The binder covers a largely helical surface of a DUF3848 domain-containing protein from a Clostridiaceae bacterium, where lysines and glutamates surround a patch of aromatic and aliphatic side chains. All structures and effects described here are computed predictions, not measurements.

Target sequence: MEEKIRQELYSKMEKELKDYKDSLKSKTPEEIMNSAYQLALKEEMICNFYPECLIYDIEDIKRLNKKSQPLQELYDDWMDSDMNINQLLEDNINDYFLKLKDEQEKKKNNRER

Starting antibody Fv: VH: DVQLVESGGGLVQPGGSLRLSCTVSGIDVDDYDFTWVRQAPGKGLEYIGYIWIDGSADYADSVKGRFTISKDTSKNTVYLQMNSLRAEDTAVYYCARFLYKLYAFDLWGQGTLVTVSS VL: DIQMTQSPSTLSASVGDRVTITCQSSQNSSRGFGLSWYQQKPGKAPKLLIYWTNKLQSGVPSRFSGSGSGTEFTLTISSLQPDDFATYYCAGARIGEGWTFGQGTKLEIK

Predicted structure:
């Protein structure tokens, strides 16, 4: 049943994340700080796999469920990709600047009326 | 009918051991995560441990090293092995099913009483 | 580990009253935090009322509701019924961490 398979994958991912967090508790503060990006990504990635979240086809869930460490697989693939986090940041910052400009324009228009 | 039934509670002396069983019916014990939660007389609920679908387990600090959670697929049962029991372990022990869909404990047994007293 | 603090510890109310119970987490809840509410009557097992902060479990009366975000979560009973006098617990966990119950709130008849 699809629900059982989705629960199995998520249980595995939850355990994997707990093991990762526990492994950090024995590390130096510097090592923990150097792991911050990986921790944040795994926490965000796992949320896409909640059993109620039906973003991915069941056959893809089955393929991922064959992995012993599915979060690590996703993280490693992310780090090997041509993803450009700086472009995402630039786009978001530009969007924020547009919001600031619009807010300033609205205040100016309200005063002239 | 989906049911969880705890058994194996009783009176035991300090330093003793006891194994609790959570017999699961209506569902397969290998399809869900399960937890043990205890409640001392007149006190609140205390999480004490968790068993994952793959059979690995985790524990609260208060019982780590003394308690072991396991399961037996052929008997459809989750176990709590309690060693080196202390007076403060006196409680009603519940097992509960965890559902990731709800992110909550949706099904509870009726509990079994463990009394640790000399 | 995250800690859950409930208030008040004891609440006296009359049938028909609107009551609110608060649960506060020690850390800011973010994506990947599950918060649930349980009702327990003397000699009985806990019963799930609310999951995912504000979603009502099947078979639970609609007078129960949940809300909250960040560090503060509430359970509300809009019109208290005789069957609602019980002890209420919140439970929470950040994803990949252990579970914690609040200490409980006893709702007593006034």

Numbering is sequential along each chain. At the start, the heavy chain follows the target helix from K4 to K18 and reaches P51 and E52. The light chain meets target E14, L17, K21 and residues from E43 to Y50.

The first design, light G96E, ranks worse than the start. The CDR-L3 glycine hydrogen-bonds through its backbone to target E14, and the variant has no reliable pose. Glutamate may crowd this approach or repel E14.

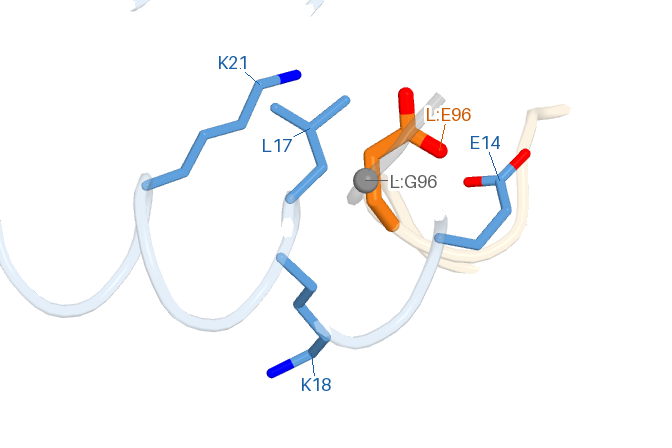
Light G96E near target E14, L17, K18 and K21, with the old side chain gray, the new one orange and target residues blue. Each close-up shows one of several predicted models, with close polar atoms joined by dashes; the text goes by what most predictions agree on, which may be fewer bonds.

With light I95V, predicted affinity rises, and this design becomes the running best. Valine keeps the packing against target E14, L17 and I46 and the backbone hydrogen bond to K21, and adds contact with E43. Heavy Y103 now meets target Y50, while light E97 rests against target K21 but nears the like charge of E43. The shorter side chain may let the loop settle more closely.

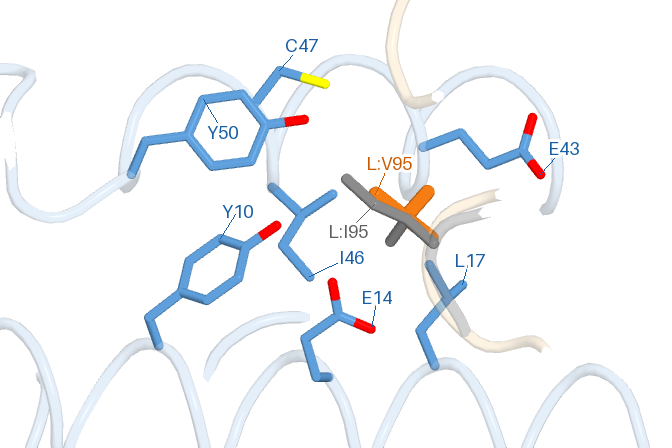
Light I95V among target E14, L17, E43 and I46.

Light E97D is predicted to be neutral and is not kept. Aspartate retains the salt bridge to target K21, losing both the packing on that lysine and the proximity to target E43. These changes may cancel.

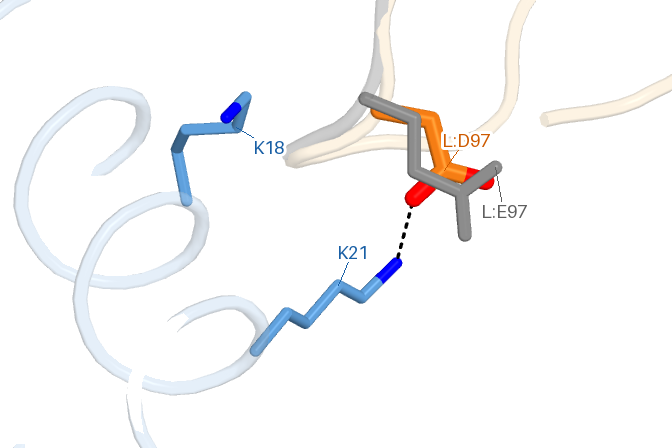
Light E97D beside target K18 and K21.

Heavy D33Q with heavy Y103K ranks far worse than the running best. Before the edits, D33 in CDR-H1 hydrogen-bonds to target S11, and Y103 in CDR-H3 hydrogen-bonds to target E14 and lies against Y50. The variant cannot be placed with confidence. Lysine may be ill suited to the aromatic patch, but either edit could be responsible.

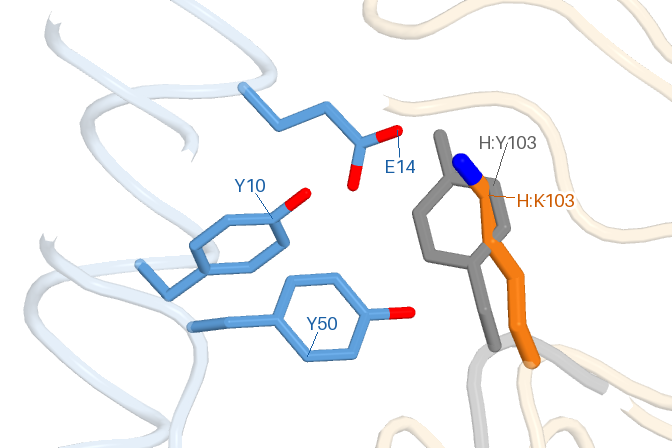
Heavy Y103K near target Y10, E14 and Y50.

Combining heavy I53M and light G96V is expected to reduce affinity sharply. I53 in CDR-H2 sits against target Q7, E8 and S11, and no dependable pose shows how methionine would fit. Valine might obstruct the light-chain backbone bond to target E14, although the pairing leaves the cause open.

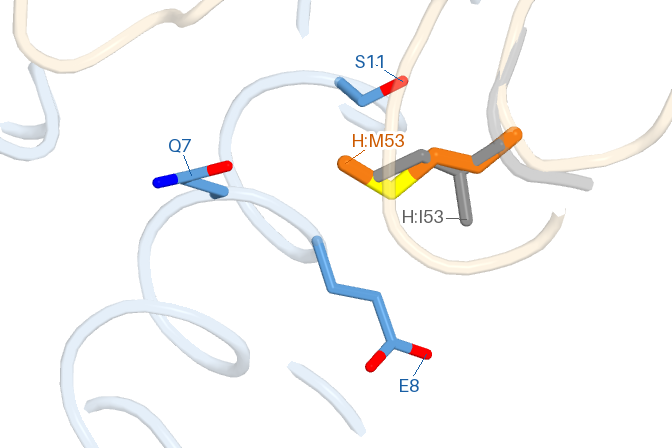
Heavy I53M beside target Q7, E8 and S11.

The heavy W52Y design is predicted to bind more tightly, so this edit joins light I95V in the running best. Tryptophan in CDR-H2 contacts target S11, K15 and K18, whereas tyrosine lies against E14 and K15. Heavy D58 switches its salt bridge from target K18 to K15, also approaching D19. The smaller ring may fit better along the aliphatic stems of the target's charged side chains.

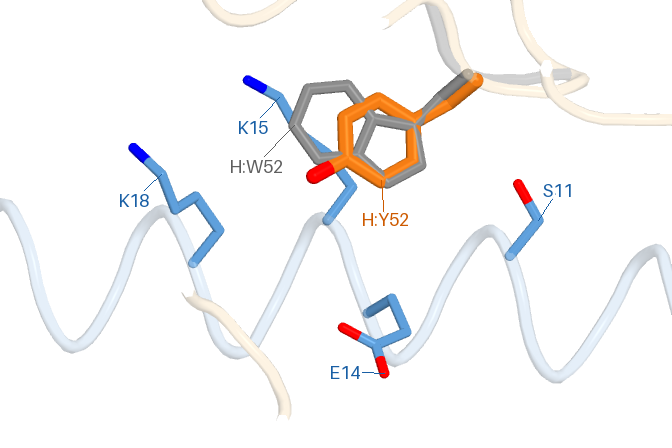
Heavy W52Y with target S11, E14, K15 and K18.

On this new background, light E97D leaves predicted affinity about the same. The salt bridge to target K21 again survives, and heavy A57 gains a backbone hydrogen bond to target K15 without a net benefit. Either acid appears adequate, and glutamate stays.

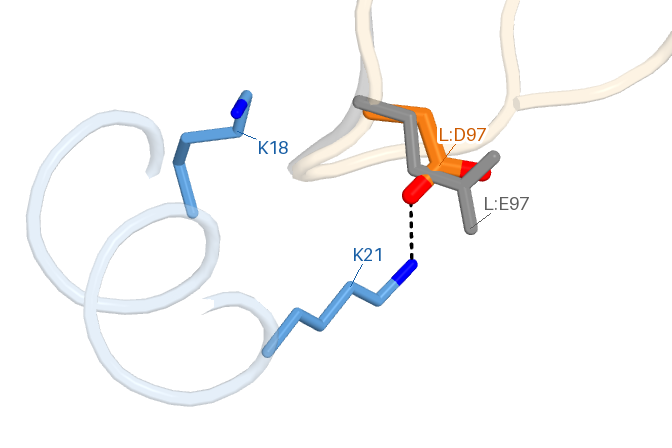
Light E97D near target K18 and K21.

Light N54S ranks level with the running best and is not carried forward. Neither residue at this CDR-L2 position makes a lasting contact with the target, which probably explains the indifference.

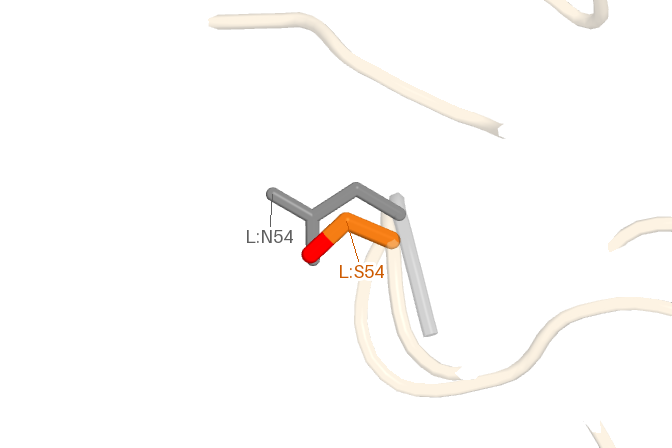
Light N54S, with no target residue near enough to draw.

Predicted affinity falls steeply with light G96H. The variant's placement is uncertain, so the fate of the backbone bond to target E14 is unknown. Taken with the glutamate and valine designs, this suggests that the position lacks room for a side chain or needs a backbone shape that glycine adopts most easily.

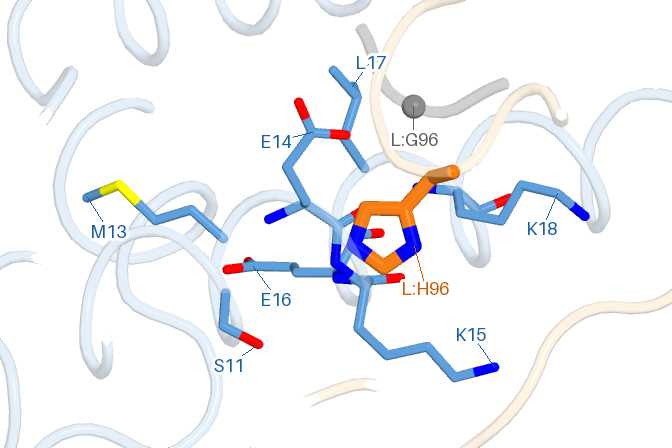
Light G96H laid onto the earlier design's pose, near target E14, K15, L17 and K18.

Heavy Y52K is predicted to be strongly deleterious. It removes the ring lying on target E14 and K15, and no convincing arrangement of the complex emerges. Lysine offers no flat packing surface and may be repelled by target K15 and K18.

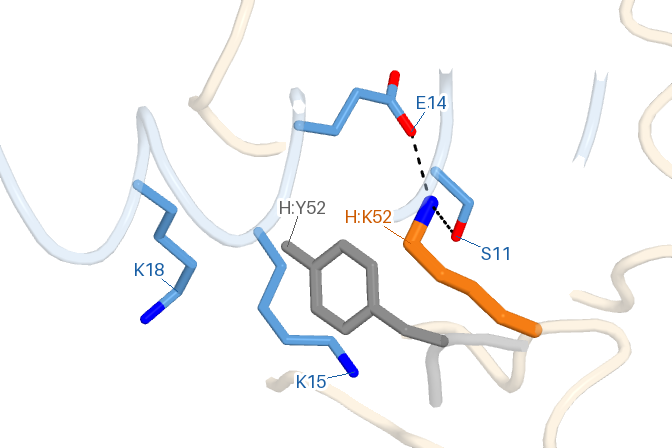
Heavy Y52K beside target S11, E14, K15 and K18.

The design with heavy D33P and heavy Y52F is predicted to bind more weakly. Phenylalanine preserves the packing on target E14 and K15, but proline loses the hydrogen bond to S11. Heavy D31 also stops packing against target K4, and heavy Y32 and I53 lose target Q7. New salt bridges from heavy D54 and D58 to target K15 and K18 apparently do not compensate. Proline may distort CDR-H1, though the missing tyrosine hydroxyl could also matter.

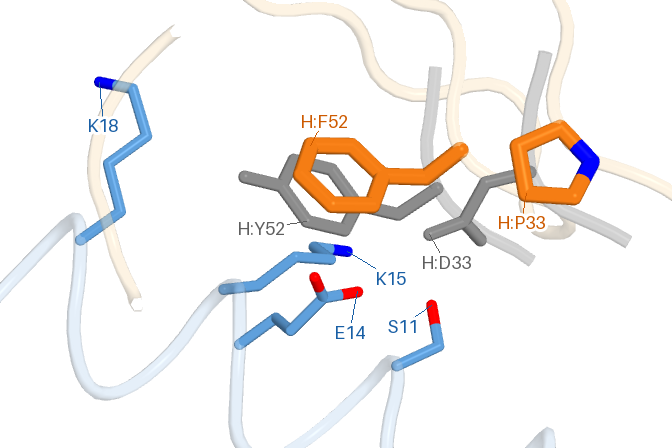
Heavy Y52F and D33P with target S11, E14, K15 and K18.

Heavy D58Q ranks worse. Glutamine still touches target K18 and removes the like-charge pairing with target D19 and D22, but it forfeits the salt bridge to K15. That attraction seems to be worth more than the relief from repulsion.

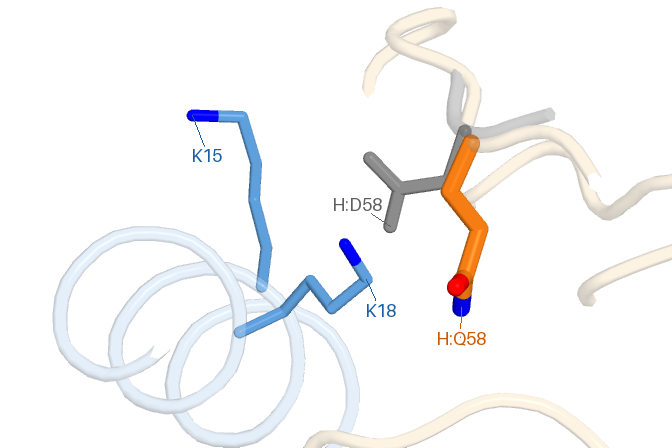
Heavy D58Q near target K15 and K18.

Together, heavy Y52T and light R31I are expected to reduce affinity greatly. Threonine removes the ring from target E14 and K15. Isoleucine replaces a CDR-L1 arginine that forms a salt bridge with target E44, contacts C47 and hydrogen-bonds to N48. Both losses could be costly, and the variant has no trustworthy pose to help distinguish them.

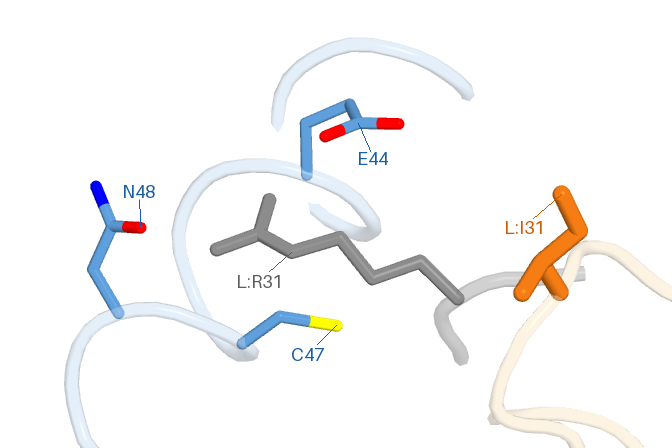
Light R31I laid onto the earlier design's pose, beside target E44, C47 and N48.

Heavy Y103I with light G34A ranks far better, and both edits enter the running best. Isoleucine gives up the hydrogen bond to target E14 and the contact with Y50, packing instead against Y10 and P51. The surrounding CDR-H3 contacts shift: heavy F98 gains target Y10, heavy Y100 trades target S11 and E14 for R6 and Q7, and heavy K101 stops packing on target E52. Light residue 34 has no persistent target contact as glycine or alanine. Better hydrophobic packing is a plausible cause, but alanine could help indirectly by shaping the loops, and neither edit is tested alone.

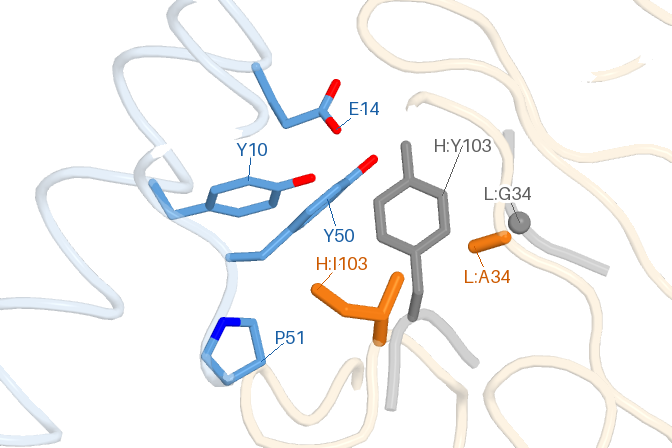
Heavy Y103I and light G34A with target Y10, E14, Y50 and P51.

With heavy Y52T alone, predicted affinity falls sharply. The tyrosine that covers target E14 and K15 is gone, and the binder has no well-defined position. Because an uncharged replacement fares poorly just as lysine does, loss of the ring is the likely common cause.

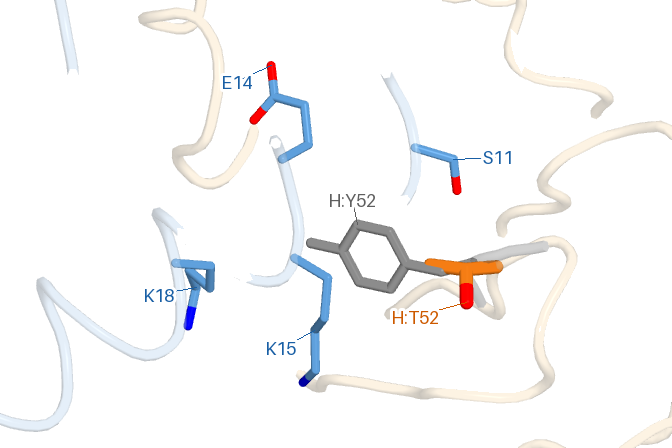
Heavy Y52T laid onto the earlier design's pose, near target S11, E14, K15 and K18.

Heavy A57W is predicted to be highly deleterious. Alanine hydrogen-bonds through its backbone to target K15, which tryptophan only grazes. Heavy D58 gains a salt bridge to target K18 and light R31 a hydrogen bond to target N48, so the contacts do not readily explain the size of the loss. The bulky ring may disturb CDR-H2.

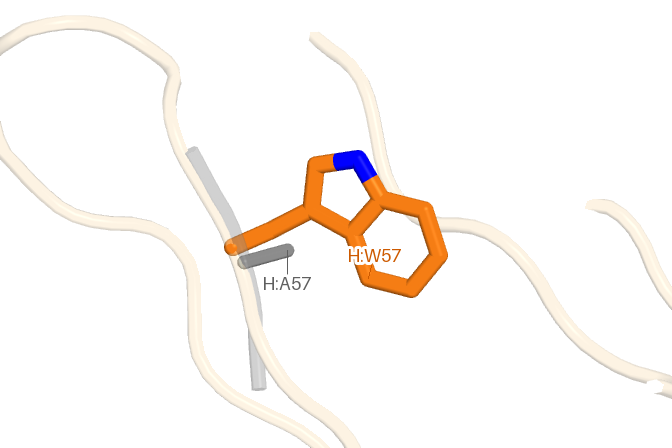
Heavy A57W, with no target residue near enough to draw.

The best design overall carries heavy W52Y and Y103I with light G34A and I95V. It ranks far better than the start, and its interface is predicted with confidence.

Final sequence: VH: DVQLVESGGGLVQPGGSLRLSCTVSGIDVDDYDFTWVRQAPGKGLEYIGYIYIDGSADYADSVKGRFTISKDTSKNTVYLQMNSLRAEDTAVYYCARFLYKLIAFDLWGQGTLVTVSS VL: DIQMTQSPSTLSASVGDRVTITCQSSQNSSRGFALSWYQQKPGKAPKLLIYWTNKLQSGVPSRFSGSGSGTEFTLTISSLQPDDFATYYCAGARVGEGWTFGQGTKLEIK

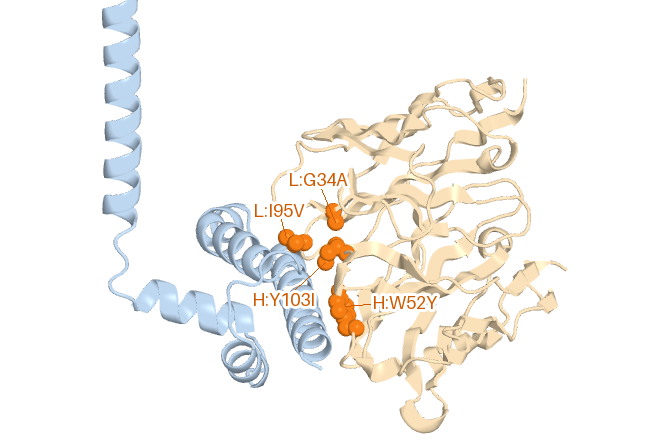
The whole final complex, with the target pale blue, the binder pale orange and side chains that differ from the start as orange spheres.

Against this target, the predictions favor compact hydrophobic packing bordered by complementary charges. Valine at light 95 suits target L17 and I46, and an aromatic ring at heavy 52, preferably tyrosine, suits target E14 and K15. Isoleucine at heavy 103, favored in combination with light A34, joins heavy F98 and Y100 around target Y10. Heavy 58 is better as an acid facing target K15, while light 97 accepts either acid opposite target K21. The best design also retains heavy D33 and I53 at target S11 and light R31 at target E44, although these positions are edited only in pairs. The predictions disfavor replacing light G96 or adding bulk at heavy A57, where the backbone makes the hydrogen bond, as well as removing the ring at heavy 52 or the charge at heavy 58.